A phenylalanine next to two leucines forms a hydrophobic loop on the target, a tail fiber assembly protein, and the starting nanobody sits against it. The structures and binding effects described here come from prediction, so they are plausible guesses rather than measurements.

Target: MQLSFFNFTEYNPQRTAETLPLIKQGVVFIKDNNGNDWRKLAKELAKNKELVHYIVVDKYNAVAAYANDPTLLFPVNCDLYIVESVPVDKFADCYYEWSYVNGKFVKHSELQKVIAEERLQEEQAWVEGQLDTEEDEERIIALHKFRADLLLLVMSDAPHIDWPVRP

Starting nanobody: QVQLVETGGGLVQAGGSLRLSCAASGNIKRFFFLGWFRQAPGKQRELVAAIVNGEFEKYADSVKGRFTISRDNTKGSVYLQMNSLKPEDTAVYYCAAGKFALGLPGLDYWGRGTQVTVSS

A model of the two together, with the target as the first chain:
Amino acid sequence: MQLSFFNFTEYNPQRTAETLPLIKQGVVFIKDNNGNDWRKLAKELAKNKELVHYIVVDKYNAVAAYANDPTLLFPVNCDLYIVESVPVDKFADCYYEWSYVNGKFVKHSELQKVIAEERLQEEQAWVEGQLDTEEDEERIIALHKFRADLLLLVMSDAPHIDWPVRP
Amino acid sequence: QVQLVETGGGLVQAGGSLRLSCAASGNIKRFFFLGWFRQAPGKQRELVAAIVNGEFEKYADSVKGRFTISRDNTKGSVYLQMNSLKPEDTAVYYCAAGKFALGLPGLDYWGRGTQVTVSS
Repeated sequence: MQLSFFNFTEYNPQRTAETLPLIKQGVVFIKDNNGNDWRKLAKELAKNKELVHYIVVDKYNAVAAYANDPTLLFPVNCDLYIVESVPVDKFADCYYEWSYVNGKFVKHSELQKVIAEERLQEEQAWVEGQLDTEEDEERIIALHKFRADLLLLVMSDAPHIDWPVRP
Repeated sequence: QVQLVETGGGLVQAGGSLRLSCAASGNIKRFFFLGWFRQAPGKQRELVAAIVNGEFEKYADSVKGRFTISRDNTKGSVYLQMNSLKPEDTAVYYCAAGKFALGLPGLDYWGRGTQVTVSS
């Protein structure tokens, strides 16, 4: 079974007898996009012993944190997933080494390289399509330069690639 | 910047008690994790007790039932009551705090430590 909670952001809780001591301590309150307060949610999730693997996934799809006890996590500006398995032993030691995309774990560096390779293929297809039909000599020269610049890119530099601008 | 200052260490006989205090000062007092680690000579630093996310108390197995962590809700100070002390509790005790992460790389603030020595 897989459960997910998305986009925890900071909020100001109502001041009550329960929250006021925590506010005075400087506790940061976060809630997901459905309004679920994390502190309360984590307490409830911890009661279910069948839920074992909790991962925090950032906006770049990197696994930022992992625990068996959700009360040890703080998924601010992140998503939370409960998963049935993790890819390696001692996964708690694997900060930012893995990405979690469409229910699957992949090495984070490999994901960035794959994204860059897909973009390269898109840009190459685009420039060839433009060259097939373009008649303006100045634009043809710019398209040839663009195509040549694409060939000089190094995909292992992802995500720090200096993409040429389409003419 | 935040400073953490431990007090209350000392020499005590086995079976005795000590209470450690940790005061936080500085511009930021919002902490996800606030608690105690200890390090005996020749050993790795280990978690002793912590308050996580303002309410969740965590303890090392070796101290459960003997040590109690508590917090002053108005001051943000944390205390460690250590009862039934054993010679193996002898260590330097460190107060530590982190804003958003658990684990040693995610603990941004550490005190200088206070020595606890338990004689047999």

Both chains are numbered sequentially, without an antibody numbering scheme. Substitutions are always in the binder, and the starting design is the first running best.

## Trial 1

The substitutions are F to L at position 32, N to H at 53 and L to F at 102. F32 in CDR1 rests on target L72, L73 and F74, N53 in CDR2 grazes target V27, V28 and nearby residues, and L102 in CDR3 has no stable contact. Predicted binding is greatly reduced. No reliable pose emerges to explain why.

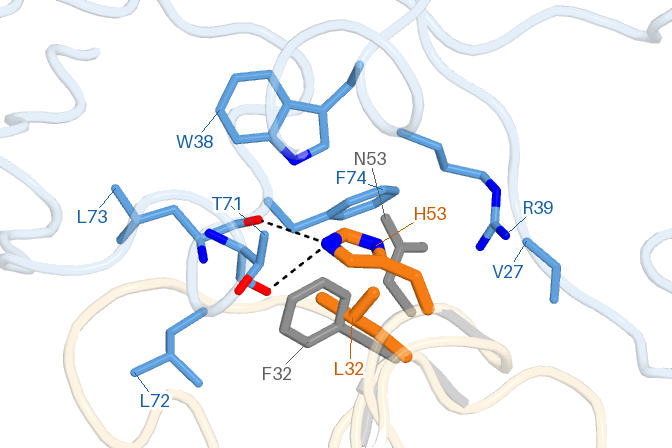
Substitutions at 32 and 53 near target V27 and F74, with old side chains gray, new ones orange and target residues blue. Throughout, dashed lines are the polar contacts of just the one model drawn; only those that persist from model to model count as bonds in the text.

## Trial 2

F goes to I at position 32, against the hydrophobic loop, and N to L at the lightly engaged 53. Predicted binding is reduced. The pose moves and both new side chains contact target F74, but position 32 loses target L72 and L73.

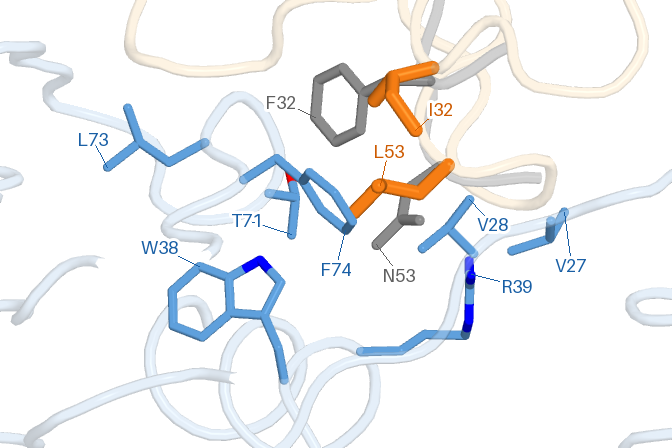
I32 and L53 near target V28 and F74.

## Trial 3

This trial combines R to L at position 30, F to L at 32 and F to N at 100. R30 forms a salt bridge with target E10, F32 covers the hydrophobic loop, and F100 brushes target F74 and V76. The result is reduced predicted binding. The pose is uncertain, though leucine cannot keep the salt bridge.

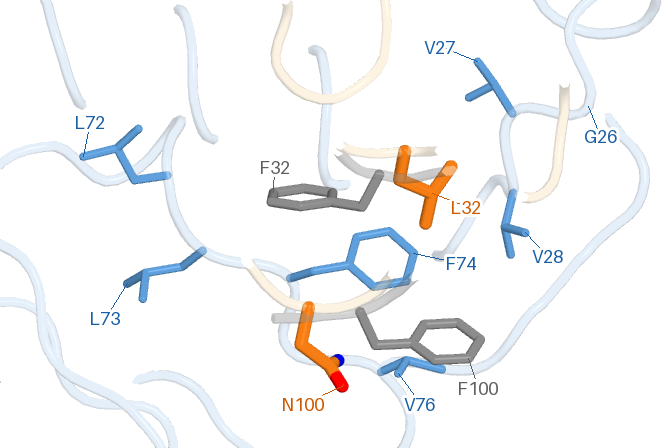
L32 and N100, overlaid on the earlier pose, near target F74 and V76.

## Trial 4

F to I at position 32, on the hydrophobic loop, now comes with G to A at 54, which skims target L22, Q25 and V27. Predicted binding is improved, and both substitutions enter the running best.

In a shifted pose, I32 lies against target V28 and F74. A54 contacts target G26 and V27 and hydrogen-bonds through its backbone to target Q25. Binder N53 settles onto target V28, while the R30 salt bridge is lost. The added methyl may help seat CDR2, but neither substitution is tested alone.

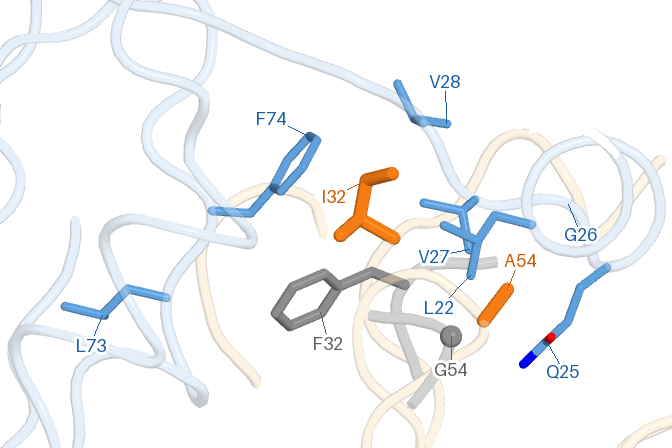
I32 and A54 near target Q25, V27, V28 and F74.

## Trial 5

In CDR3, A becomes L at position 101 and P becomes R at 105. The old residues only graze target L72 and Y95, respectively. Predicted binding is improved, and the pair is carried forward.

R105 lies along target A92, D93 and Y95 and hydrogen-bonds to the A92 backbone, while L101 just reaches target F74. As the pose adjusts, binder L102 gains target A64 and binder F33 leaves the hydrophobic loop. Arginine's long reach and polar tip offer a plausible explanation.

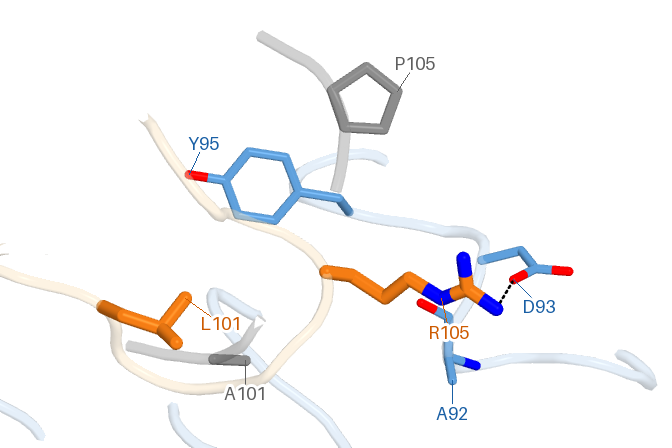
Substitutions at 101 and 105, overlaid on the new pose, with target A92, D93 and Y95.

## Trial 6

N changes to L at position 53 and L to V at 102. N53 now sits against target V27, V28 and F74 and hydrogen-bonds to the V28 backbone, while L102 contacts target A64 and C78. Predicted binding is sharply reduced.

L53 moves to target R39 and T71, V102 makes only glancing contact, and binder I32, V52 and A54 lose contacts. Leucine has no side-chain hydrogen-bond donor, which may unseat CDR2.

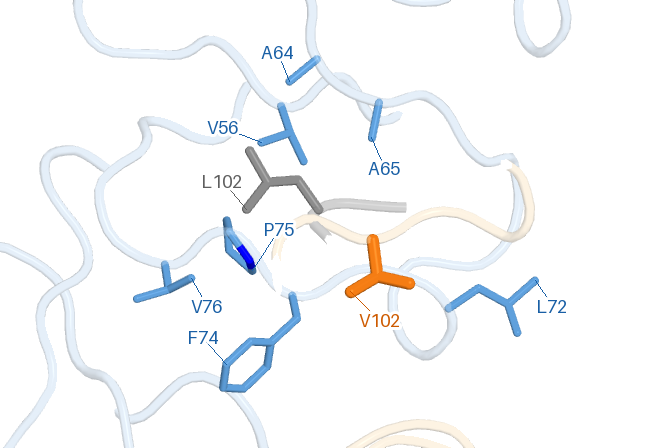
V102 near target A64, A65 and L72.

## Trial 7

The substitutions are K to H at position 58, L to V at 102 and L to S at 104. K58 forms a salt bridge with target D69, hydrogen-bonds to target T71 and, like L104, touches target L72. L102 rests on target A64 and C78. Predicted binding is essentially unchanged, and the running best stays.

H58 keeps only target L72, V102 grazes target A65, and S104 has no stable partner. The lost contacts seem dispensable, which points to position 53 as the trouble in trial 6.

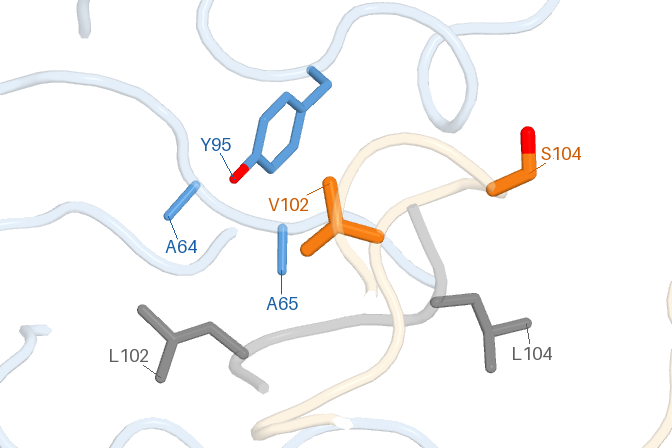
V102 and S104, overlaid on the new pose, near target A64, A65 and Y95.

## Trial 8

L to V at position 102, against target A64 and C78, is paired with G to L at 103, which skims target A65, L72 and L73. Again predicted binding is about unchanged, and neither is kept. V102 loses contact and L103 brushes target Y66, but binder L104 takes over target A64, perhaps compensating.

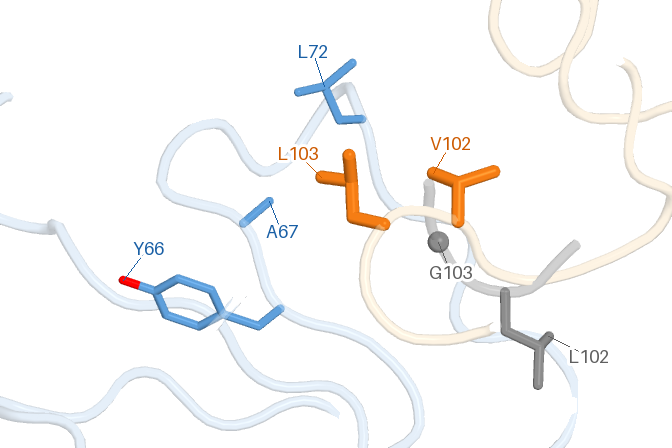
V102 and L103, overlaid on the new pose, near target Y66 and L72.

## Trial 9

Here N goes to L at position 53, G to N at 98 and G to L at 103. N53 holds the target V28 backbone, G98 has no stable contact, and G103 skims the hydrophobic loop. Predicted binding is greatly reduced.

L53 relocates to target W38, R39 and T71, and binder A54 loses its bond to target Q25. N98 stays unengaged and L103 reaches target Y95. Since L103 is tolerated in trial 8, the displaced CDR2 is a likelier cause.

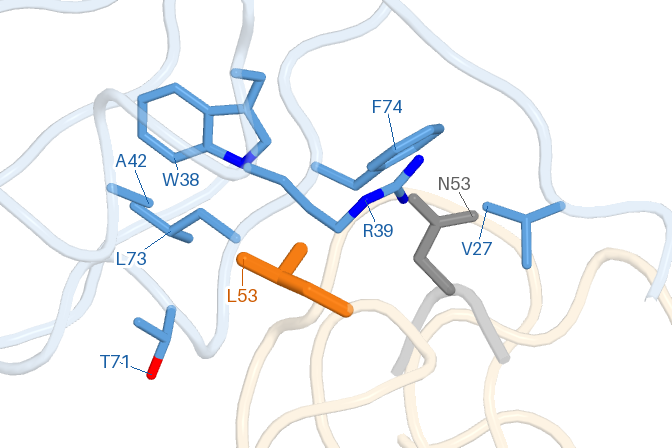
L53 near target W38, R39 and T71.

## Trial 10

A returns to G at position 54, with R to V at 105 and G to S at 106. A54 engages target Q25 through V27, R105 lies along target A92, D93 and Y95, and G106 grazes that tyrosine. Predicted binding is reduced.

S106 contacts target Y95, but G54 keeps only faint contacts and V105 none that persist. Either loss could account for the result.

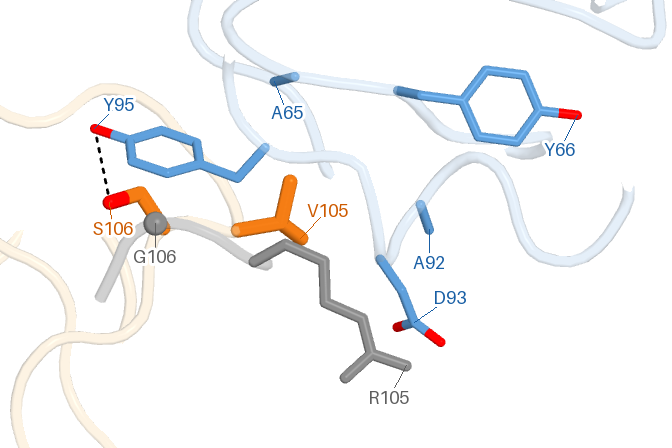
V105 and S106 near target A92, D93 and Y95.

## Trial 11

N to L at position 53, beside target V28, comes with L to S at 104, on target L72. A large reduction in predicted binding follows. L53 again slides to target R39 and T71, and S104 makes no stable contact. Trial 7 tolerates S104, so suspicion falls on position 53.

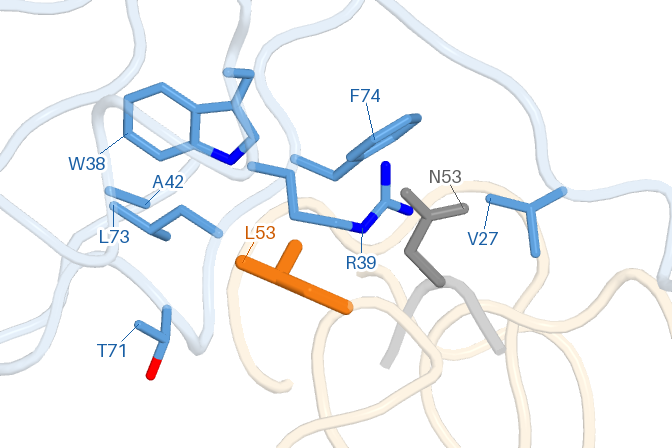
L53 near target R39, T71 and F74.

## Trial 12

The substitutions are N to V at position 53, E to G at 55 and L to S at 102. N53 bonds to target V28, E55 forms salt bridges with target R39 and K43, and L102 touches target A64 and C78. Predicted binding is reduced.

V53 stays on target V28 and F74, with a backbone-to-backbone hydrogen bond to V28, while S102 only brushes target A65. The salt bridges disappear and the pose shifts, either of which may contribute.

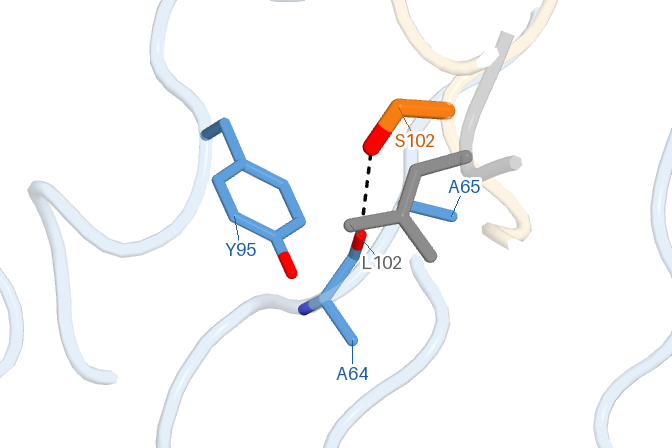
S102, overlaid on the new pose, near target A64 and A65.

## Trial 13

V becomes P at position 52, N becomes T at 53 and G becomes P at 106. The old residues touch target L72, the patch around target V28 and, faintly, target Y95, respectively. Predicted binding is greatly reduced, with no trustworthy pose. The prolines may distort their loops, but no contacts are available to confirm this.

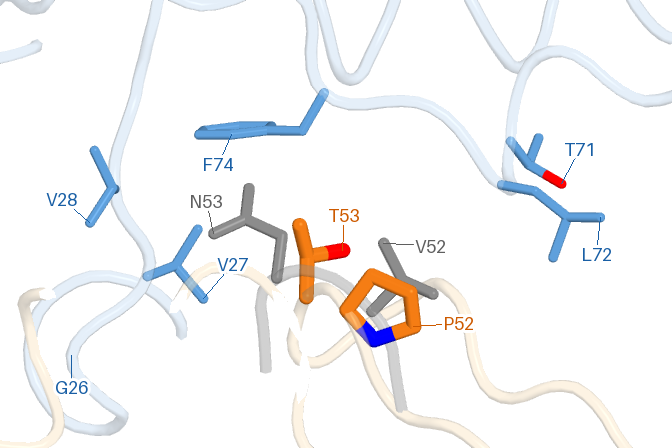
P52 and T53 near target V28, L72 and F74.

## Trial 14

N goes to D at position 53 and R to I at 105, replacing residues that hydrogen-bond to the backbones of target V28 and A92. Predicted binding is sharply reduced, and the pose is unresolved. Aspartate has asparagine's shape but, like isoleucine, normally cannot donate a side-chain hydrogen bond, which may matter here.

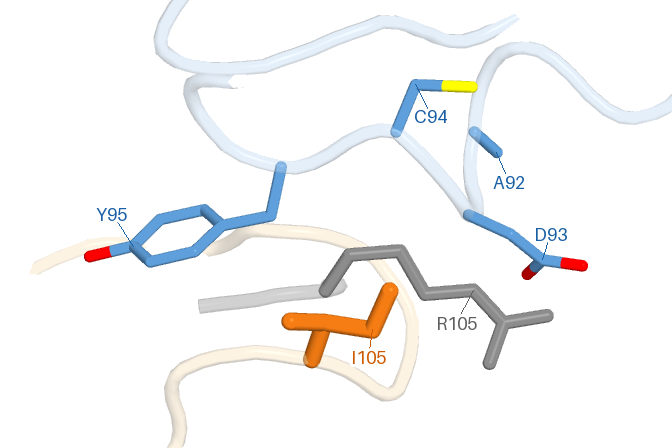
I105 near target A92, D93 and Y95.

## Trial 15

This trial brings N to Y at position 53, L to M at 102 and R to G at 105. The old side chains engage the patches around target V28, A64 and A92, respectively. Predicted binding is greatly reduced. Without a dependable pose, tyrosine's bulk and the missing arginine are only possible causes.

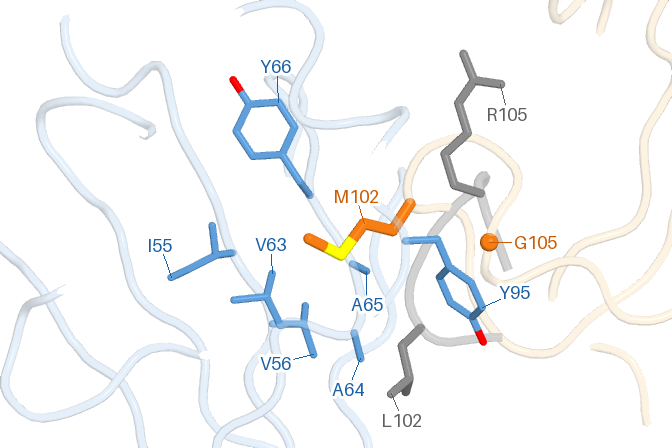
M102 and G105, overlaid on the earlier pose, near target A64, A65 and Y95.

## Trial 16

K to H at position 58 and L to V at 102 return, joined by L to W at 107. K58 engages target D69, T71 and L72, L102 touches target A64 and C78, and L107 has no stable contact. Predicted binding is improved, and all three join the running best.

H58 rests on target T71 and L72 and hydrogen-bonds to T71, while V102 grazes target A65. In the shifted pose, binder F33 regains target F74, and R105 trades its bond to target A92 for a salt bridge with target E97. W107 has no stable contact either. The contrast with trial 7 suggests an indirect role for it, but that variant also carries S104.

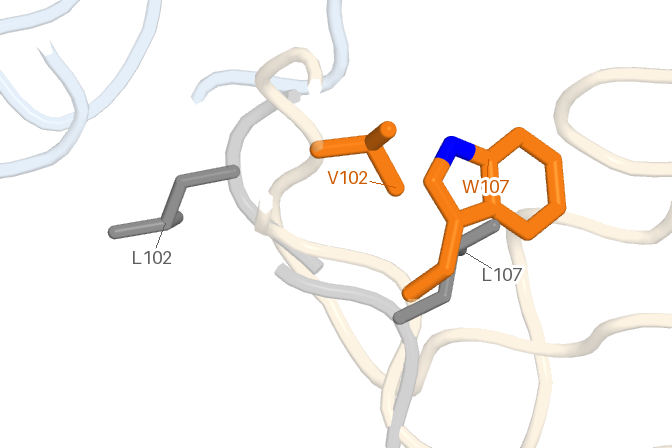
V102 and W107, overlaid on the new pose, with no target residue close enough to draw.

## Trial 17

N changes to L at position 53, E to G at 55 and G to L at 103. N53 bonds to target V28, E55 pairs with target R39 and K43, and G103 now skims target A92. Predicted binding is reduced.

L53 remains on target V28 and F74, G55 loses the salt bridges, and L103 has no stable contact. As in trial 12, glycine may let CDR2 bend to accommodate a hydrophobic residue at 53, but binder I32 and V52 lose contacts.

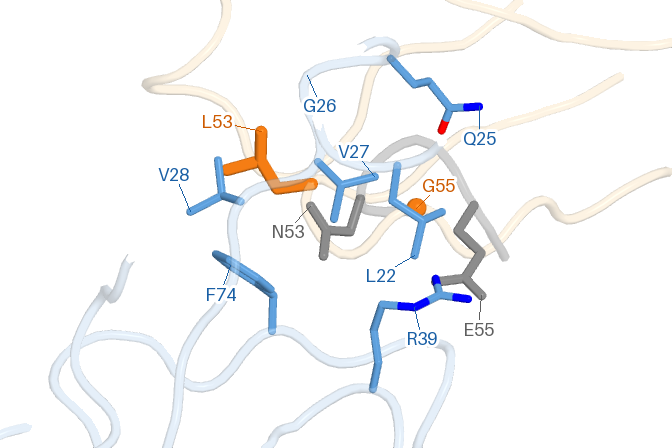
L53 and G55 near target V28, R39 and F74.

## Trial 18

N to L at position 53, against target V27, V28 and F74, accompanies G to N at the unengaged 98. Predicted binding is greatly reduced. L53 keeps only target F74, N98 finds no partner, and binder V52 and A54 lose contacts as the pose moves. Loss of the asparagine is again the likely cause.

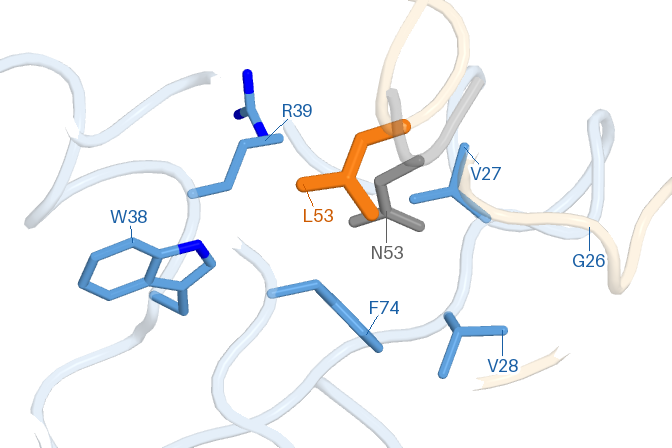
L53 near target V27, V28 and F74.

## The best design and what the target favors

The overall best comes from trial 16 and carries I32, A54, H58, L101, V102, R105 and W107. Its predicted binding is greatly improved over the start, with moderate confidence in the modelled interface.

Final nanobody: QVQLVETGGGLVQAGGSLRLSCAASGNIKRFIFLGWFRQAPGKQRELVAAIVNAEFEHYADSVKGRFTISRDNTKGSVYLQMNSLKPEDTAVYYCAAGKFLVGLRGWDYWGRGTQVTVSS

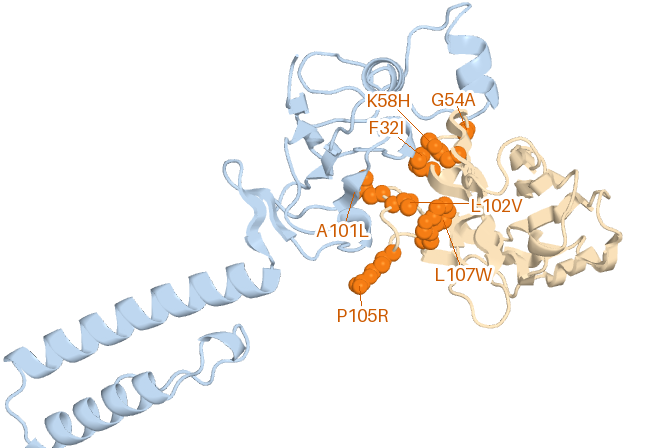
The final complex, with the target pale blue, the binder pale orange and the substituted side chains as orange spheres.

The predictions favor hydrophobic side chains at binder positions 32, 33 and 52 to cover target V28, L72 and F74. In CDR2, they favor N53 bonding to the target V28 backbone and a small A54 against target Q25 through V27. Acidic E55 and aromatic F56 meet target R39 and K43, and position 58 suits a hydrogen-bonding residue beside target T71. Binder N73 adds a bond to the target Q25 backbone. In CDR3, a long, basic R105 reaches target Y95 and E97, while positions 102 to 104 appear more forgiving.

Above all, the predictions argue against replacing N53: every variant that does so has reduced predicted binding, although each carries other substitutions too. With the same caveat, they disfavor removing the charged side chains at binder positions 55 and 105.